# Questions and answers on an antibody Fv against a cupin domain-containing protein

## The starting pose

What is the target? It is a cupin domain-containing protein from Actinomycetes, and the sequence used here may be one domain of it.

Target sequence: MTSDQTQPTTAERYRVSSDAVAPDGNLLAEDGWIDMEVRWLITADSVGARQTVVGRTVLQPGSKHDIHRHPHAEEWEYVVSGTAVKHVGPDSVRLKAGDVVFVPANVFHGLENASTTEPVVTIWGYSGAATLDAAGYELPSEEHA

What is the binder? It is an antibody Fv, a VH paired with a VL, each numbered sequentially along its own chain.

Starting design, VH and VL: VH: EVQLQQSGAELVKPGASVKLSCTASGFKDNKRSIHWVKQRPEQGLEWIGRINPTSGETKYDPKFQGKATITADTSSNSAYLQLSSLTSEDTAVYYCSRSQSLGTLYYWGQGTLVTVSA VL: DIQMTQSPSSLSASLGGKVTITCKASQDVGAALAWYQHKPGKGPRLLIHYASTLRPGIPSRFSGSGSGRDYSFSISNLEPEDIATYYCLQRKSPLTFGGGTKLEIK

How far can the answers be trusted? Structures and outcomes alike are computed: a model's own rating of each predicted interface decides the verdict, and no assay has tested any of it.

How does the starting design sit? Both chains touch a strongly acidic surface. In VH, CDR-H1 places Arg32 and Ser33 against target Glu30 and Asp31, while Phe27 packs against target Glu142. Asn52 in CDR-H2 also hydrogen-bonds to Glu30. In CDR-H3, Arg98 forms a salt bridge with Glu142, and Ser101 and Leu102 reach target Tyr137, Leu139, Trp33 and Leu132. In VL, Ala31, Ala32, Tyr50 and Arg91 gather around target Asp133, and Thr53 contacts target His72. Two binder acids sit close to target acids: VH Asp29 near Glu142, and VL Asp28 near Asp45.

Each step below is compared with the parent, the best design so far.

## VH CDR-H1 and CDR-H3, and VL CDR-L1

Weaker or stronger: the binder with Phe27Tyr, a mutation in VH CDR-H1?

Weaker, by prediction, so the parent stays. In the parent, Phe27 packs against target Glu142. With tyrosine, the model finds no dependable placement, so there is no new contact to read. The mutation keeps the aromatic ring and adds a polar hydroxyl, which perhaps finds no good partner here.

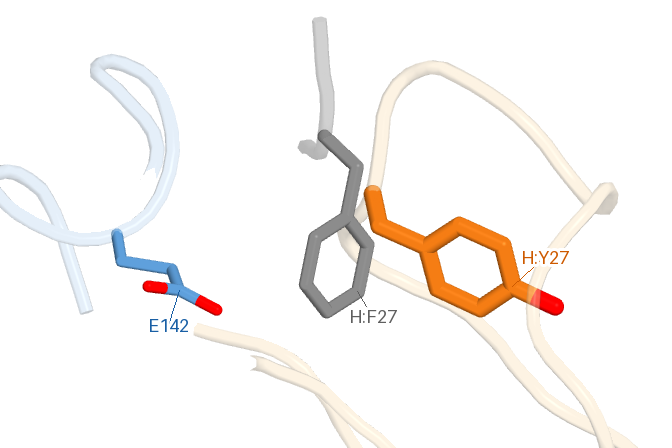
Close-up of VH Phe27Tyr, with the old side chain in gray, the new one in orange and target Glu142 in blue. Dashes in these pictures mark polar contacts in a single prediction; the description keeps to bonds found in a majority of the models.

Is binding to the target diminished in the Ala31Ser variant, changed in VL CDR-L1?

No, it is predicted to be undiminished, roughly level with the parent, which is kept. Ala31 packs on target Asp133 and Ala134, and serine makes only marginal contact with them. Elsewhere, VH Gln100 begins to pack on target Glu142, which may offset the loss.

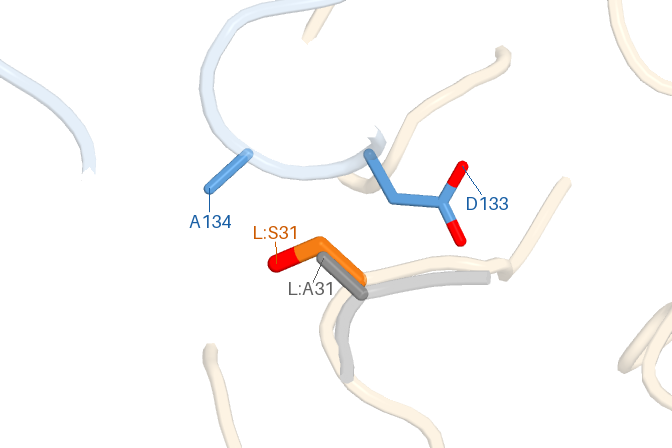
Close-up of VL Ala31Ser with target Asp133 and Ala134.

Should I expect Gln100Leu, in VH CDR-H3, to boost binding?

Yes, a boost is predicted, and this variant becomes the new parent. Gln100 lies near target Asp31, Leu139, Pro140 and Glu142 but makes little contact with any of them; Leu100 packs on Glu142. VL Lys92 also gains a salt bridge with target Asp45. In exchange, VH Val2 loses its packing on Glu143, and VH Lys28 loses hydrogen bonds to Ser141 and Glu142. One likely reason for the gain is that leucine does away with a polar amide that had no hydrogen-bond partner on the target.

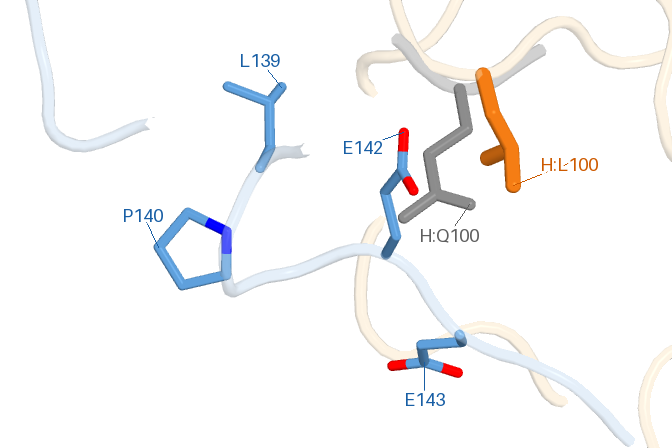
Close-up of VH Gln100Leu with target Leu139, Pro140, Glu142 and Glu143.

Does Ala31Leu, in VL CDR-L1, impair binding of this binder to the target?

Yes, binding is predicted to be impaired, and by a wide margin; the parent is unchanged. Ala31 is a small residue resting on target Asp133 and Ala134. The model gives no trustworthy pose with leucine there. The larger side chain probably crowds a space that alanine fills comfortably.

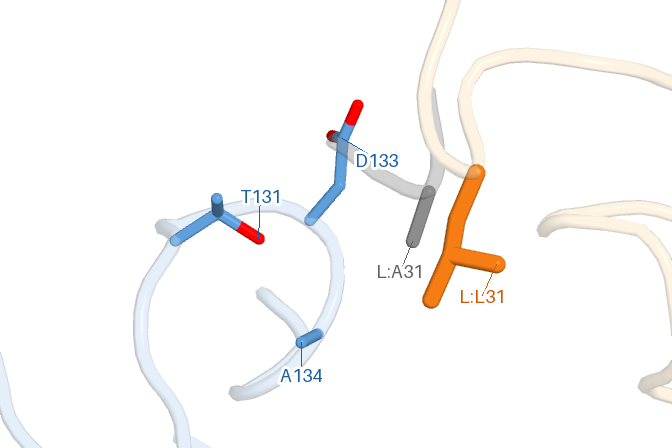
Close-up of VL Ala31Leu with target Thr131, Asp133 and Ala134.

Is the Arg32Ile variant, changed in VH CDR-H1, a poorer binder of the target than the parent?

Yes, a far poorer binder, according to the model, and it is set aside. Arg32 forms salt bridges with target Glu30 and Asp31, and its side chain also hydrogen-bonds to the backbone of Glu30. Isoleucine has no charge and cannot replace either interaction, which probably explains why the predicted pose becomes unreliable.

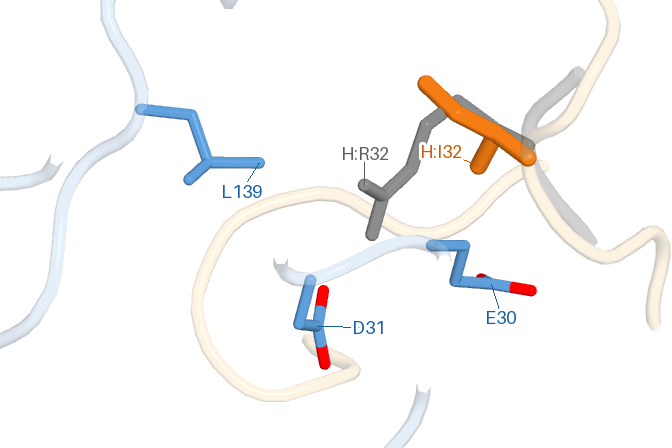
Close-up of VH Arg32Ile laid onto the earlier design's pose, with target Glu30, Asp31 and Leu139.

Weaker or stronger: the binder with Ala31Ser in VL CDR-L1, now made in the parent that carries VH Leu100?

Weaker, the model predicts, and the parent stays. This time serine still packs on target Asp133 and Ala134, just as alanine does, so the contacts do not explain the drop. The same mutation is about neutral in the starting design, which shows that its effect depends on its surroundings.

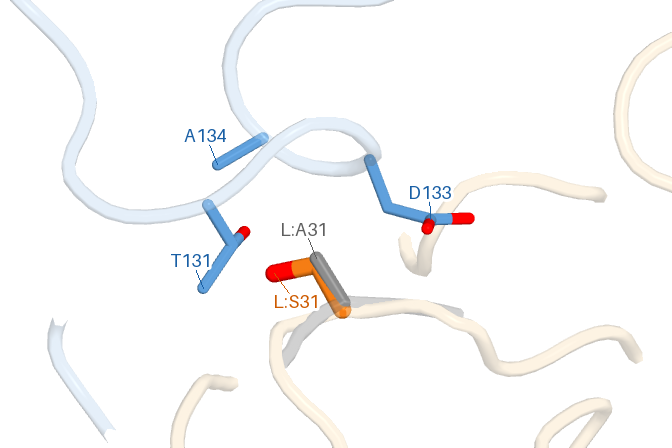
Close-up of VL Ala31Ser in the later parent, with target Thr131, Asp133 and Ala134.

Is binding to the target diminished in the Gly30Ser variant, one position earlier in VL CDR-L1?

Yes, greatly diminished in the prediction, so the parent remains. The backbone of Gly30 hydrogen-bonds to target Thr131. Serine adds a small polar side chain where there was none, and the model no longer commits to a pose. The contacts alone do not say why so small an addition costs so much.

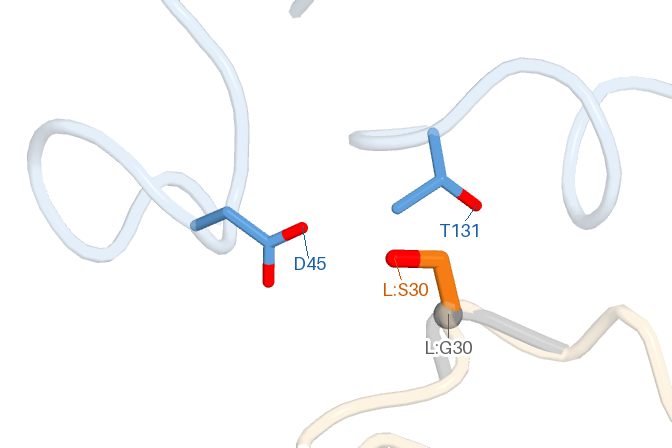
Close-up of VL Gly30Ser laid onto the earlier design's pose, with target Asp45 and Thr131.

## VL CDR-L2 and CDR-L3, and VH CDR-H1

Should I expect Tyr50Leu, in VL CDR-L2, to boost binding?

No, expect a steep decline, by the model's reckoning; the parent is kept. Tyr50 packs on target Asp133, Gly136 and Tyr137, and its side chain hydrogen-bonds to the backbone of Tyr137. Leu50 keeps only the packing on Asp133. Nearby, VL Gly30 loses its hydrogen bond to Thr131, and VL Ala31 its packing on Asp133 and Ala134. Leucine is smaller than tyrosine and has no hydroxyl, so it probably cannot fill the same role.

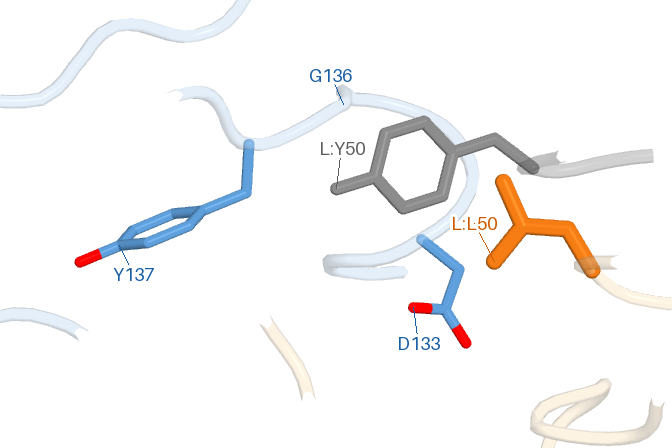
Close-up of VL Tyr50Leu with target Asp133, Gly136 and Tyr137.

Does Ser33Ile, in VH CDR-H1, impair binding of this binder to the target?

Yes, binding is predicted to be badly impaired, and the parent stands. Ser33 hydrogen-bonds to target Glu30 through both its backbone and its side chain. Isoleucine is bulkier and its side chain cannot hydrogen-bond, a likely reason that no firm pose emerges.

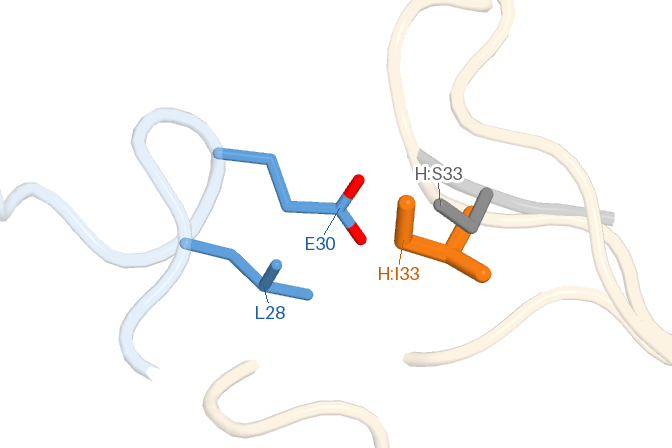
Close-up of VH Ser33Ile laid onto the earlier design's pose, with target Leu28 and Glu30.

Is the Arg91Tyr variant, changed in VL CDR-L3, a poorer binder of the target than the parent?

Yes, a much poorer binder in the prediction, and it is not carried forward. Arg91 forms a salt bridge with target Asp133. Tyrosine is large and polar but uncharged, so it cannot form that bridge, and confidence in the pose is lost.

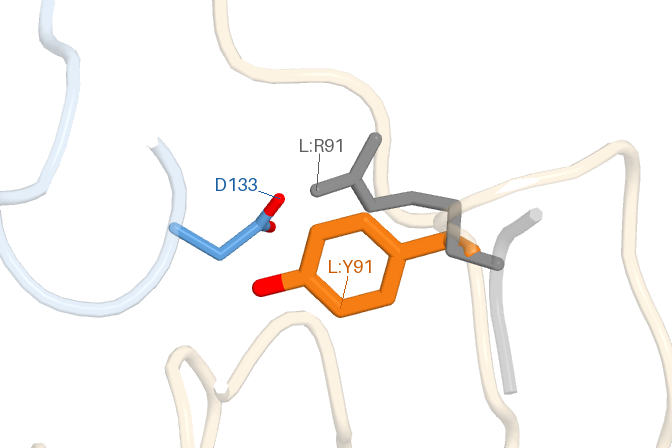
Close-up of VL Arg91Tyr laid onto the earlier design's pose, with target Asp133.

Weaker or stronger: the binder with Arg91Leu at that same VL position?

Much weaker, as modelled, and the parent is unchanged. Leucine also lacks the positive charge that pairs with target Asp133, and again the pose cannot be relied on. Tyrosine and leucine differ in size and polarity, so what they both lack, the charge, is the simplest explanation.

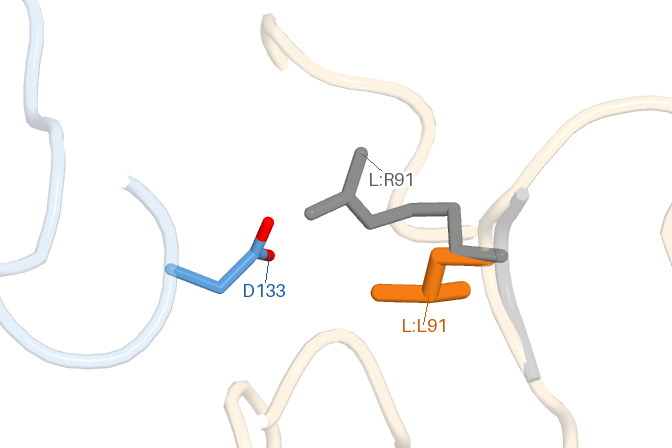
Close-up of VL Arg91Leu laid onto the earlier design's pose, with target Asp133.

## The tip of VH CDR-H3

Is binding to the target diminished in the Gly103Arg variant, changed in VH CDR-H3?

No; it is predicted to be enhanced, and this variant becomes the new parent, carrying Gln100Leu + Gly103Arg. Gly103 only grazes target Asp31. The side chain of Arg103 hydrogen-bonds to the backbone of target Asn26, and neighboring VH Ser101 now packs on target Leu139 as well. The likely benefit is reach: a long, polar side chain finds a partner that glycine, with no side chain, cannot.

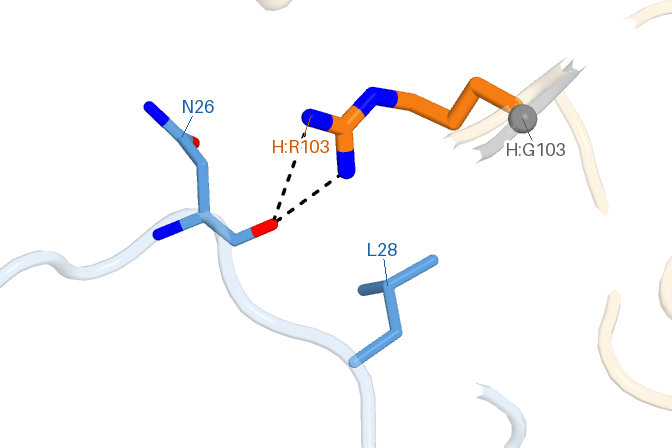
Close-up of VH Gly103Arg with target Asn26 and Leu28.

Should I expect Leu102Ile, next door in VH CDR-H3, to boost binding?

No, expect a sharp decline, if the model is right; the parent stays. Leu102 packs on target Trp33, Leu132 and Tyr137, and its backbone hydrogen-bonds to Asp31. Isoleucine is just as nonpolar and the same size, but it is branched differently. The pose becomes uncertain, which suggests that the shape of the side chain matters here, though no new contacts are available to confirm it.

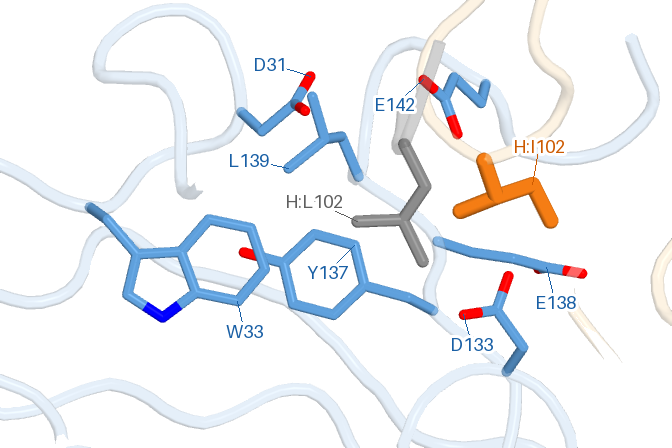
Close-up of VH Leu102Ile laid onto the earlier design's pose, with target Asp31, Trp33, Asp133, Tyr137, Glu138, Leu139 and Glu142.

Does Ser101Lys, also in VH CDR-H3, impair binding of this binder to the target?

Yes, binding is predicted to be severely impaired, and the parent is retained. The Ser101 side chain hydrogen-bonds to the backbone of target Tyr137 and to Glu142, its backbone also bonds to Glu142, and the residue packs on Tyr137 and Leu139. Lys101 gains salt bridges with target Glu138 and Glu142, yet those hydrogen bonds disappear. VH Leu100 also loses its packing on Glu142, and VH Arg103 its hydrogen bond to Asn26. The much longer side chain probably disturbs a close fit, and its new charge pairs do not make up for that.

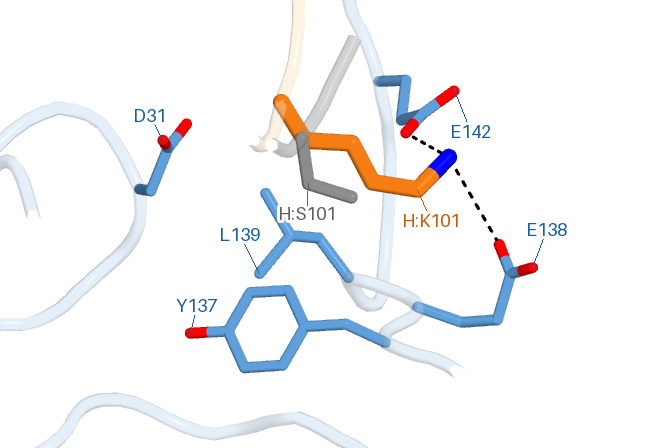
Close-up of VH Ser101Lys with target Asp31, Tyr137, Glu138, Leu139 and Glu142.

## VL CDR-L2 and CDR-L1

Is the Tyr50Asp variant, changed in VL CDR-L2, a poorer binder of the target than the parent?

Yes, a far poorer one by prediction, so the parent remains. Aspartate gives up tyrosine's aromatic packing on target Asp133, Gly136 and Tyr137, and brings a negative charge to a spot beside Asp133. Repulsion between the two acids probably contributes to the loss of a dependable pose.

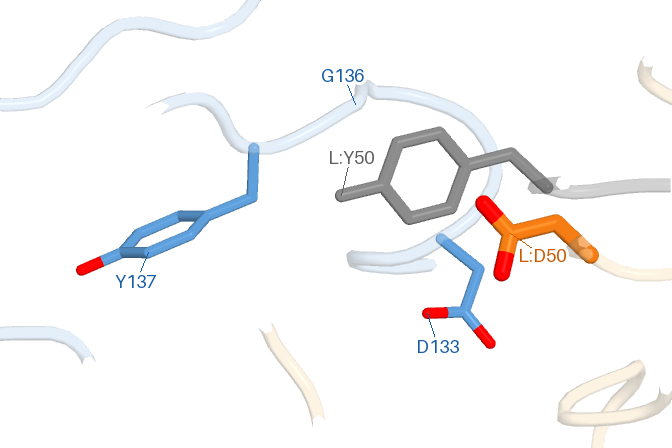
Close-up of VL Tyr50Asp with target Asp133, Gly136 and Tyr137.

Weaker or stronger: the binder with Asp28Thr in VL CDR-L1?

Much weaker, the model suggests, and the parent is kept. Asp28 packs on target Asp45 despite their like charges, so removing the charge might seem helpful. Thr28, however, hardly meets Asp45. VL Ala32 gains a backbone hydrogen bond to Asp133, but VL Gly30 loses its own to Thr131, and VH Arg50 loses its packing on target Leu28. These losses fit the decline, though they do not show what starts it.

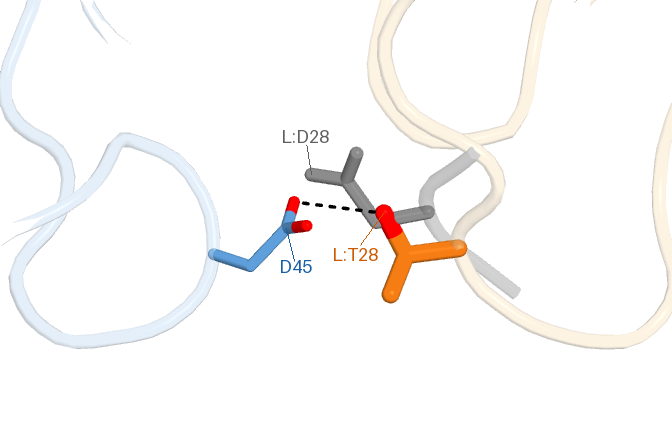
Close-up of VL Asp28Thr with target Asp45.

Is binding to the target diminished in the Gly30Arg variant, also in VL CDR-L1?

Yes, plainly diminished in the prediction, and the parent stays. Arg30 keeps the backbone hydrogen bond to target Thr131 and adds a salt bridge with Asp45. VL Arg55 and Pro56 also gain contacts with target Ala145. Against that, VL Ala31 no longer packs on Asp133, nor VH Arg50 on target Leu28. The local gains look favorable, so the contacts only partly explain the result.

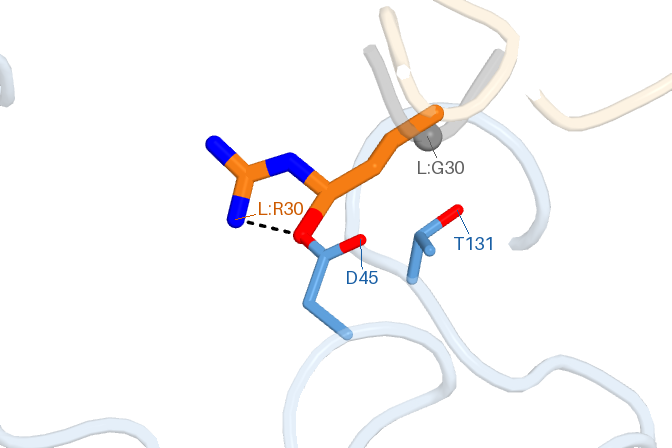
Close-up of VL Gly30Arg with target Asp45 and Thr131.

## The resulting design

Which design is the overall best? It is the parent carrying VH Gln100Leu + Gly103Arg, predicted to be far better than the starting design, with a confidently modelled interface.

Final design, VH and VL: VH: EVQLQQSGAELVKPGASVKLSCTASGFKDNKRSIHWVKQRPEQGLEWIGRINPTSGETKYDPKFQGKATITADTSSNSAYLQLSSLTSEDTAVYYCSRSLSLRTLYYWGQGTLVTVSA VL: DIQMTQSPSSLSASLGGKVTITCKASQDVGAALAWYQHKPGKGPRLLIHYASTLRPGIPSRFSGSGSGRDYSFSISNLEPEDIATYYCLQRKSPLTFGGGTKLEIK

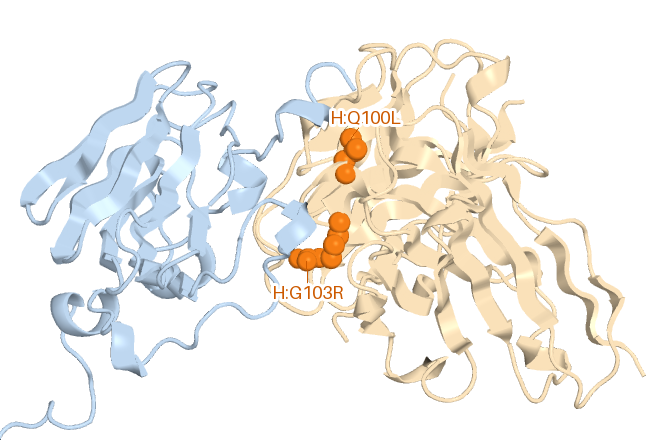
The whole final complex, with the target in pale blue, the binder in pale orange and the side chains that differ from the start shown as orange spheres.

## What this target wants from a binder

Where does the interface want charge? The predictions favor arginine at VH 32, facing target Glu30 and Asp31, and at VL 91, facing Asp133. No uncharged replacement tried at either position holds up. Positive charge is not a cure-all, though: lysine at VH 101 and arginine at VL 30 both form new salt bridges and still lower the predicted binding.

Where does it want a small residue? Serine is favored at VH 33 and VH 101, where it hydrogen-bonds to the target. Glycine is favored at VL 30, since both serine and arginine do worse there. Alanine suits VL 31: leucine is strongly disfavored, while serine ranges from neutral to worse depending on the parent.

Where does it want bulk or reach? Tyrosine at VL 50 combines packing with a hydrogen bond, and neither leucine nor aspartate replaces it. Leucine is favored at VH 102, where even isoleucine fails in the model, and at VH 100, against Glu142. Arginine at VH 103 reaches target Asn26. Phenylalanine is preferred to tyrosine at VH 27 in the starting design, the only background in which that change is tried.

What is best avoided? The predictions speak against disturbing residues that already fit closely, even to gain a charge pair or to remove an apparent repulsion. VL Asp28 is the caution here: it sits beside target Asp45, yet threonine does far worse. The two gains both come at VH CDR-H3 positions that had made little contact with the target, so loosely engaged positions like these look like the more promising places to add contacts.